# Stepwise changes to a minibinder against a JAB domain-containing protein

Target, a JAB domain-containing protein from an unclassified Bosea: MRYLIRVADDALESLALAAIEACCLGDGQGRDFEHVETYGYLWGYRKIAPDLTTIFIAKASVSISACRGDSYVIPNPQALPLKDNFVARWSPHLAFLGEFHSHPFKDFASVRQSRGFEFSEQDIDSFVGDDPLWSRSSNNPIMLVITVCRLSQVRASWCSQPRGNVFTFSVGEFRFWLNAAVGFVSENGDRYYTENRRSAATLDLNSRYFNLQNDRIHELAG

Starting design, a 91-residue minibinder: GIDEFDLRIIRRHFRQFRRNFRDEEALRAFFRKRPDDHDDEDAEDQRDTARQLYSYAKEYSYAEIARELGLTEEERRLLKEVMRLVPKYFF

Computed backbone of the complex, before any changes:
Amino acid sequence: MRYLIRVADDALESLALAAIEACCLGDGQGRDFEHVETYGYLWGYRKIAPDLTTIFIAKASVSISACRGDSYVIPNPQALPLKDNFVARWSPHLAFLGEFHSHPFKDFASVRQSRGFEFSEQDIDSFVGDDPLWSRSSNNPIMLVITVCRLSQVRASWCSQPRGNVFTFSVGEFRFWLNAAVGFVSENGDRYYTENRRSAATLDLNSRYFNLQNDRIHELAG
Amino acid sequence: GIDEFDLRIIRRHFRQFRRNFRDEEALRAFFRKRPDDHDDEDAEDQRDTARQLYSYAKEYSYAEIARELGLTEEERRLLKEVMRLVPKYFF
């Protein structure tokens, strides 16, 4: 099974805003960490075809109750049922899809040197072991990591895709990396996820901000 | 052939590469300079775009990518130049 992952502009904006706030301002208390991770949940819908599942992320919601640190985040176990039950009433056409969290970095060099956009071993272990996440997503959850850093200067609209499951883009003084994994269950009931293999999971971002549909227009205007 | 999702990614990289480098001389001039500790993020991204094109051309072959993208003769020369410059720059 291959996965194609699309993100609505409003959901992408919500992810980016959550990531920059946690990265730049922490929890607002200035306690232990200047740059913290944040965490939340994703809703949308799936289109299932032979050998291809297309996943449409329509909504992202930050979990305010999560405990946040510079290298970890602990979700509140009551947050998912609370939010999912509300979404089921408010937007009954949406299904629960999975989780997101952020990786905050001080600058561009730090992300590149540490490969900060990659999933950590703890990210993978937490994802595979999160029983409520799997049950509410019909055993097909998404983990989405948004990595963020501040750039040395303001930058024009730009994007690139280093791997099928990794997409990177700049907005003003910020650089983002999205990294996606999709969980699935084998016939034996074992939990697996799409590894960093090409073509297992592919981000297909088509935001107006990236100007991907209008690249030719931008070249003509410039 | 080339996987359809990879082909979309390769097209995006090539379009970005063309925006960065109009001709072979511009590409050569850029790669004459070694990385500087004071290089900005744009220079790093330009290097990464070329590296990604090289990586795909190694995997699928230069000829297959040139055919699948429908590259012009000028564009084929540019991609061939990437195949020459990138390994010398990064090794």
């Amino acid at each position: 099974m291959r996965y194609l992952i699309r993100v609505a502009d409003d959901a992408l904006e919500s992810l980016a805003l959550a990531a920059i706030e946690a990265c730049c301002l922490g929890d607002g208390q200035g306690r232990d960490f200047e740059h913290v991770e944040t965490y939340g949940y994703l809703w949308g819908y799936r289109k299932i075809a032979p050998d291809l599942t297309t996943i449409f992320i329509a909504k992202a919601s930050v979990s305010i109750s999560a405990c946040r640190g510079d290298s970890y985040v602990i979700p509140n176990p009551q947050a998912l049922p609370l939010k999912d039950n509300f979404v089921a009433r408010w937007s009954p056409h949406l299904a629960f899809l999975g989780e997101f969290h952020s990786h905050p970095f001080k600058d561009f060099a730090s992300v590149r040197q540490s490969r900060g956009f990659e999933f950590s071993e703890q990210d993978i272990d937490s994802f595979v072991g999160d029983d409520p996440l799997w049950s509410r997503s019909s055993n097909n959850p998404i983990m989405l990591v948004i990595t963020v850093c501040r750039l040395s200067q303001v930058r024009a609209s730009w994007c690139s895709q280093p791997r099928g499951n990794v997409f990177t883009f700049s907005v003003g003084e910020f650089r983002f990396w999205l990294n996606a994994a999709v969980g699935f269950v084998s016939e034996n009931g074992d939990r697996y996820y799409t590894e960093n293999r090409r073509s297992a999971a592919t981000l297909d971002l088509n935001s107006r901000y990236f100007n991907l549909q209008n690249d030719r227009i931008h070249e003509l205007a410039g | 052939g080339i996987d359809e999702f990879d082909l979309r990614i390769i097209r995006r990289h090539f379009r970005q590469f063309r925006r960065n480098f109009r001709d072979e001389e511009a590409l050569r001039a850029f790669f004459r300079k070694r990385p500087d500790d004071h290089d900005d993020e744009d220079a790093e991204d330009q290097r990464d775009t070329a590296r990604q094109l090289y990586s795909y051309a190694k995997e699928y072959s230069y000829a297959e990518i040139a055919r699948e993208l429908g590259l012009t003769e000028e564009e084929r020369r540019l991609l061939k130049e990437v195949m020459r410059l990138v390994p010398k720059y990064f090794f």

The binder faces the target mainly through helices 1 and 3. Helix 1 runs from the target's strand residues Arg2, Leu4, Leu52 and Thr202 toward the loop carrying Gln161. Helix 3 meets the target's Phe108 and Trp158 among Arg112, Arg155 and Arg175, and its far end reaches Arg198.

All structures and binding outcomes here are computed, not measured. Each step is made on the current lead, initially the starting design, and compared with it.

## 1. I9A

Computed for I9A: weaker binding to the target. Ile9, in binder helix 1, rests against the target's Gln161, and alanine probably offers too little surface to maintain that contact. The variant has no reliable pose, and Ile9 stays.

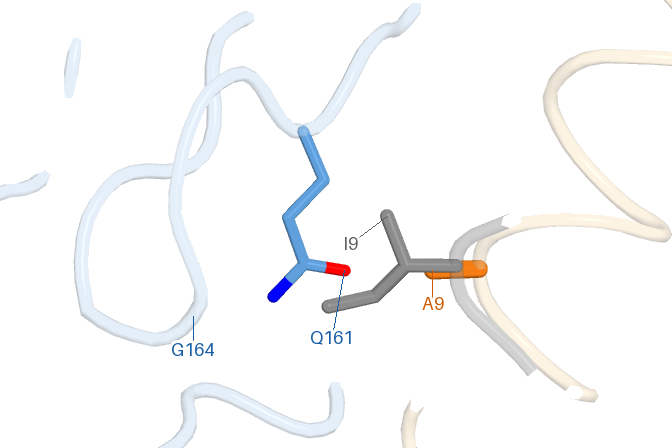
I9A near target Gln161 and Gly164, with the old side chain gray, the new one orange and target residues blue. Each close-up shows one of several predicted models, with close polar atoms joined by dashes; the discussion ignores those that don't recur across predictions.

## 2. D3E and R15M

Modelling D3E with R15M suggests much poorer binding. The binder's loop residue Asp3 forms a salt bridge with target Arg2, while Arg15 in helix 1 has no persistent partner. Glutamate keeps the charge but may carry it too far out. With no dependable pose, neither change can be singled out, and both are dropped.

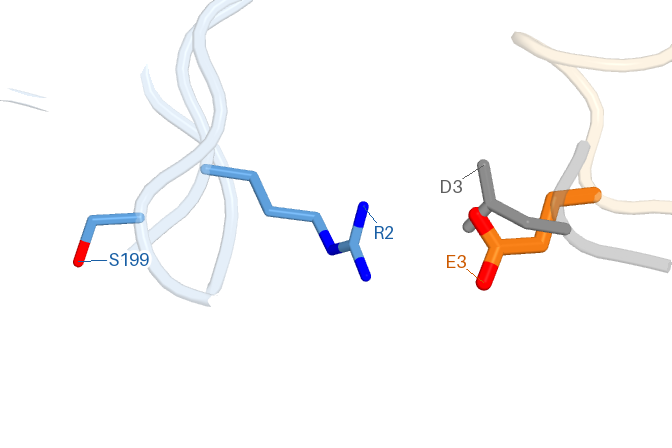
D3E beside target Arg2 and Ser199.

## 3. Y56L

Y56L, in binder helix 3, is predicted to disfavor binding. Tyr56 only grazes the target's Arg198 and the variant cannot be placed with confidence, so the contacts do not explain the loss. Tyrosine is retained.

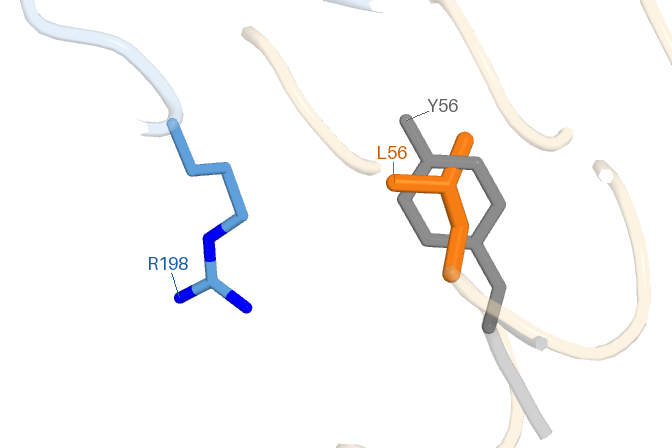
Y56L beside target Arg198.

## 4. H13Y

Computed for H13Y: much weaker binding. His13, in binder helix 1, lies against target Gln161 and hydrogen-bonds to its backbone. The longer tyrosine may be unable to make that close polar contact, though no reliable pose is available to check. The current lead is unchanged.

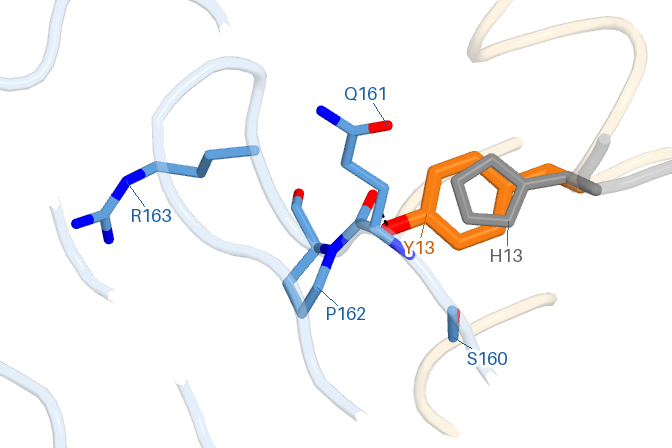
H13Y near target Ser160, Gln161, Pro162 and Arg163.

## 5. F5L and E59K

Modelling F5L with E59K suggests poorer binding. Phe5 in binder helix 1 covers the target's Arg2, Leu4, Leu52 and Thr202, and Glu59 in helix 3 pairs with target Arg198. Leucine offers less surface, and lysine replaces an attraction with a likely repulsion. Either could contribute, the pose is uncertain, and neither is kept.

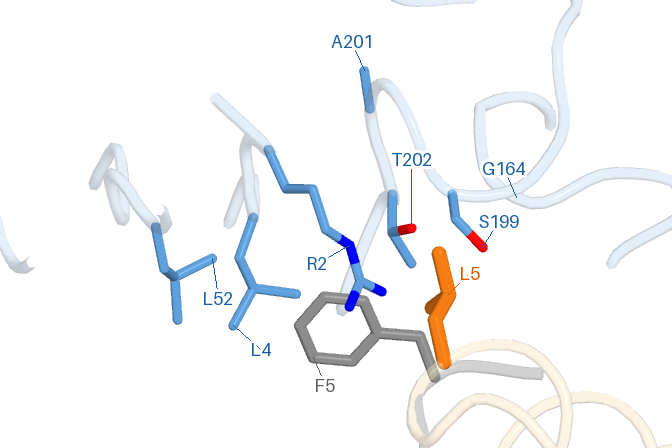
F5L, laid onto the earlier design's pose, among target Arg2, Leu4, Leu52, Ser199 and Thr202.

## 6. R19P and E44D

R19P and E44D together are expected to disfavor binding. Arg19 only brushes the target's His218, but proline could distort binder helix 1. Glu44 in helix 3 lies on target Phe108 and forms a salt bridge with Arg112, and the shorter aspartate may reach them less well. No trustworthy pose emerges to separate these effects, and the pair is discarded.

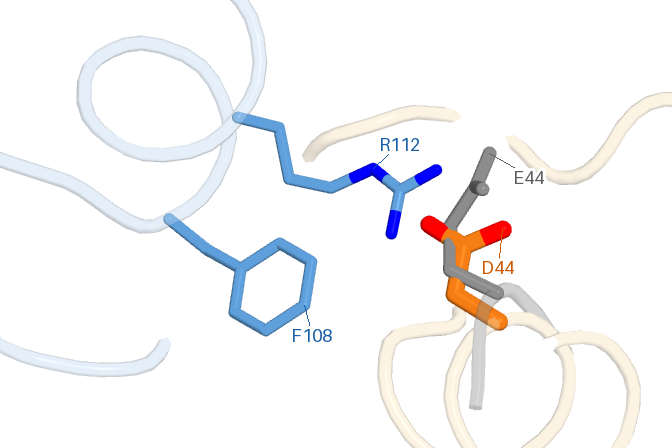
E44D beside target Phe108 and Arg112.

## 7. E44I

Computed for E44I: tighter binding. Binder position 44 gives up its salt bridge, and isoleucine packs against both Phe108 and Arg112 of the target. An aromatic ring and the aliphatic stem of an arginine plausibly suit a nonpolar neighbor better than a carboxylate. A close approach of like charges, between binder Arg51 and target Arg112, also disappears. This variant becomes the current lead.

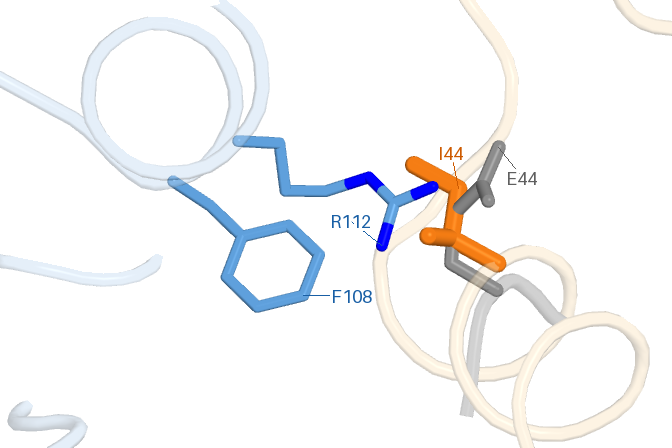
E44I beside target Phe108 and Arg112.

## 8. D45W

Modelling D45W suggests much poorer binding. In the current lead, Asp45 of helix 3 touches target Trp158 and forms salt bridges with Arg155 and Arg175. Tryptophan cannot pair with these charges and is probably too large for the space. It yields no reliable pose and is dropped.

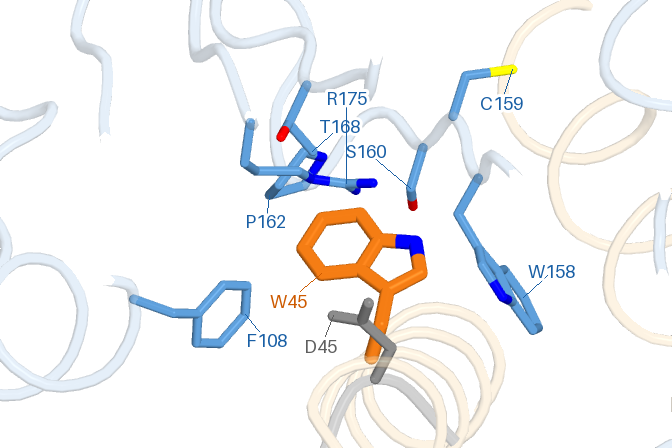
D45W among target Phe108, Trp158, Ser160, Pro162 and Arg175.

## 9. I44P

I44P, within binder helix 3, is predicted to strongly disfavor binding. Proline lacks the backbone NH that a helix uses for hydrogen bonding, and would probably forfeit isoleucine's packing on target Phe108 and Arg112. The pose is unresolved, and Ile44 remains.

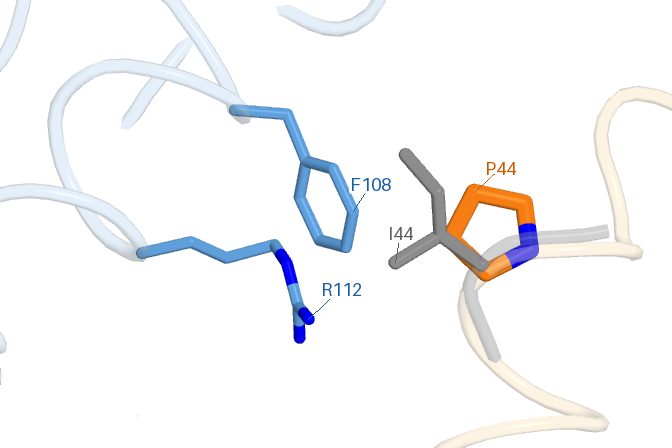
I44P, laid onto the earlier design's pose, beside target Phe108 and Arg112.

## 10. D45S

Computed for D45S: much weaker binding, with no dependable pose. Serine is small and polar but cannot reproduce the salt bridges from binder Asp45 to target Arg155 and Arg175. The current lead may rely on them to hold its position, and it keeps Asp45.

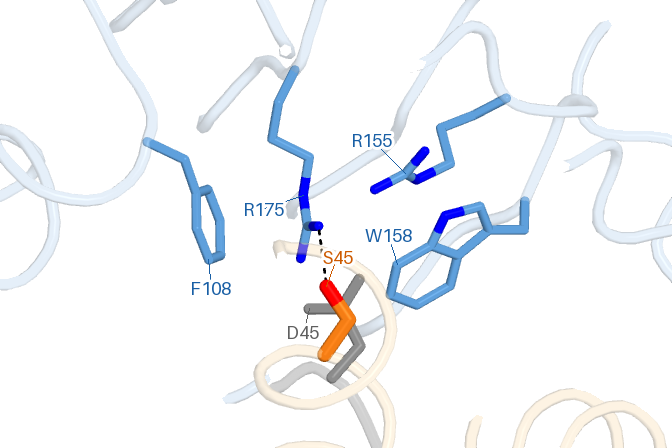
D45S near target Phe108, Arg155, Trp158 and Arg175.

## 11. R8I and H13N

Modelling R8I with H13N, both in binder helix 1, suggests much better binding. Arg8 rests on target Ile217 in the current lead, whereas Ile8 rests on Asp204. Asn13 preserves histidine's packing and backbone hydrogen bond with target Gln161 and adds a hydrogen bond to Ser160, consistent with a compact polar side chain suiting this spot.

The pose also shifts. Binder Ile9 now meets target Gly164, binder Asp42 packs against Arg155, and binder Gln52 hydrogen-bonds to the Gln161 backbone. The gain may owe much to this reseating and cannot be assigned to either change alone. Both enter the current lead.

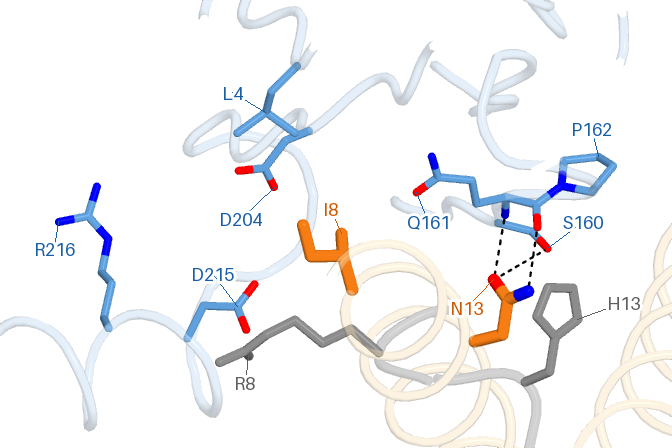
H13N and R8I with target Leu4, Ser160, Gln161, Pro162, Asp204 and Asp215.

## 12. D6W

D6W, in binder helix 1, is expected to strongly disfavor binding. Asp6 forms a salt bridge with target Arg198, whereas tryptophan lies on Ser199 instead. Binder Arg15 gains contact with target Asp215, but Ile8 leaves Asp204, and Arg12 loses Phe167 and the Leu205 backbone. The bulky ring seems both to cost a charge pair and to unsettle the helix. Asp6 stays.

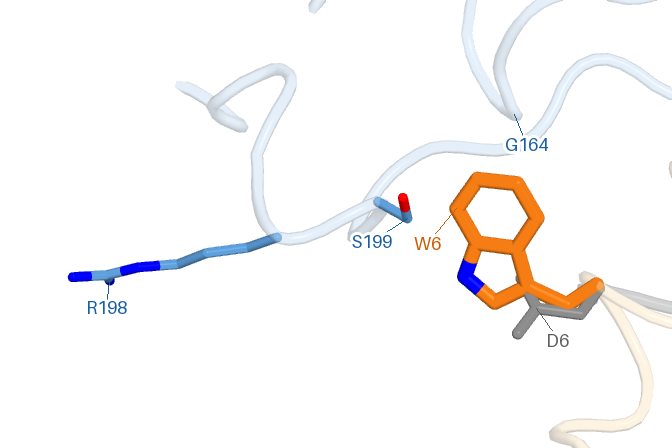
D6W near target Gly164, Arg198 and Ser199.

## 13. E41K

Computed for E41K: much weaker binding. Glu41, in binder helix 3, packs against target Phe108 and Leu151 and hydrogen-bonds to the side chain and backbone of Ser152. Lysine cannot accept hydrogen bonds and would bring positive charge near target Arg155, which may explain the loss. It gives no reliable pose and is not kept.

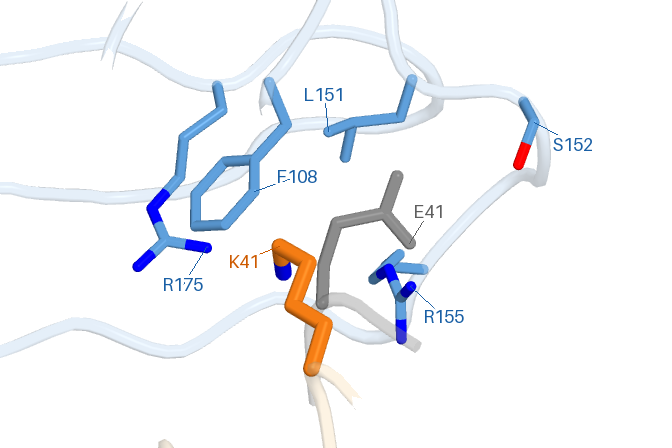
E41K among target Phe108, Leu151, Ser152, Arg155 and Arg175.

## 14. F5L and E41R

Modelling F5L with E41R suggests poorer binding. Binder Leu5 still touches target Arg2, Leu52 and Thr202 and adds Ser199, but misses Tyr3 and Leu4, which phenylalanine reaches. Binder Arg41 lies against target Phe108 and Arg155, without glutamate's contacts to Leu151 and Ser152, and binder Asp42 no longer packs on Arg155.

New hydrogen bonds, from binder Asp6 to target Ser199 and binder Gln16 to the Cys159 backbone, apparently do not compensate. The share of each change is unknown, and both are dropped.

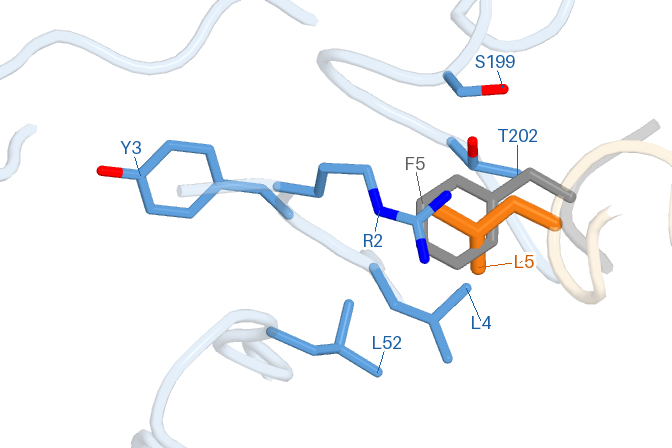
F5L among target Arg2, Tyr3, Leu4, Leu52, Ser199 and Thr202.

## 15. F5E

F5E, in binder helix 1, is predicted to disfavor binding. Glutamate gains a salt bridge with target Arg2 and still touches Thr202, but abandons Tyr3, Leu4 and Leu52. Covering this largely nonpolar patch appears to be worth more than the added charge pair. Phe5 is retained.

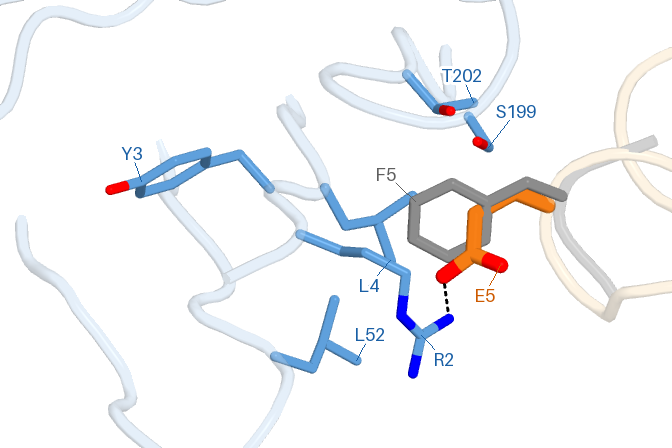
F5E among target Arg2, Tyr3, Leu4, Leu52, Ser199 and Thr202.

## 16. D45S

Computed for D45S, now alongside Ile8 and Asn13: tighter binding. Binder Ser45 keeps the contact with target Trp158 and replaces the salt bridges with a hydrogen bond to Arg175. In helix 1, Arg12 gains packing on target Ser160 and Gln161, and Gln16 bonds to the Cys159 backbone, although Asn13 loses its bond to Ser160.

The same change is predicted to be very costly in step 10. The reseating in step 11 may have made the binder less dependent on the charge of Asp45, leaving a neutral side chain free to help. The change is kept.

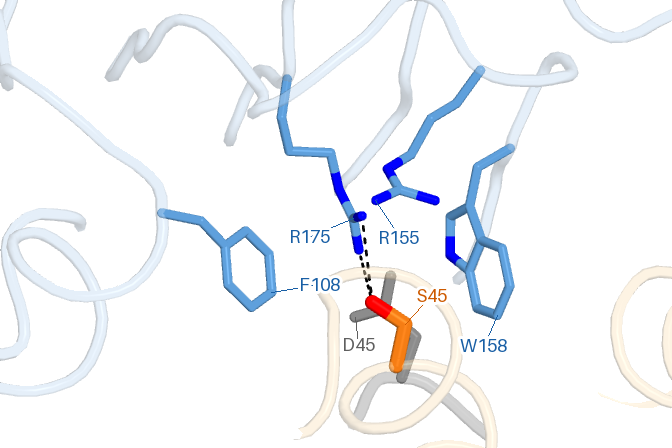
D45S near target Phe108, Arg155, Trp158 and Arg175.

## The best design and what the target favors

The best design carries R8I, H13N, E44I and D45S. It has a confidently modelled interface and is predicted to bind much better than the starting design.

Final sequence: GIDEFDLIIIRRNFRQFRRNFRDEEALRAFFRKRPDDHDDEDAISQRDTARQLYSYAKEYSYAEIARELGLTEEERRLLKEVMRLVPKYFF

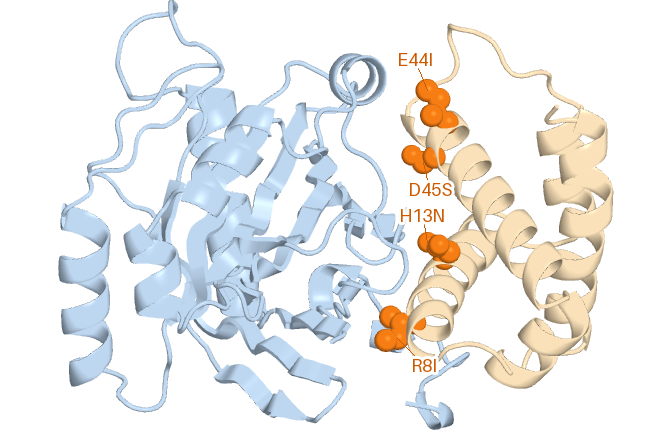
The whole final complex, with the target pale blue, the binder pale orange and side chains that differ from the start as orange spheres.

In binder helix 1, the predictions favor an aromatic residue at position 5 over the target's Leu4 and Leu52, isoleucine at 9 against Gln161, and a compact polar residue at 13 to bond with the Gln161 backbone. Ile8 is supported only together with Asn13. Binder Arg12 also lies across target Cys159 to Gln161 and Phe167, though it is never varied.

In helix 3, they favor glutamate at 41 for the target's Ser152 and Arg155, and a nonpolar residue at 44 against Phe108 and Arg112. Position 45 suits a small polar residue facing target Arg175: aspartate before the changes at 8 and 13, serine after them. Binder Asp6 is favored opposite target Arg198, while the charge pairs of Asp3 with Arg2 and Glu59 with Arg198 persist but are never tested alone.

The predictions argue against bulky aromatics at binder positions 6, 13 and 45, positive charge at 41, proline at 44, and less nonpolar surface at 5 or 9. Although the site is rich in arginine, an acidic partner is not always preferred: at positions 5 and 44, nonpolar packing is predicted to outweigh a salt bridge.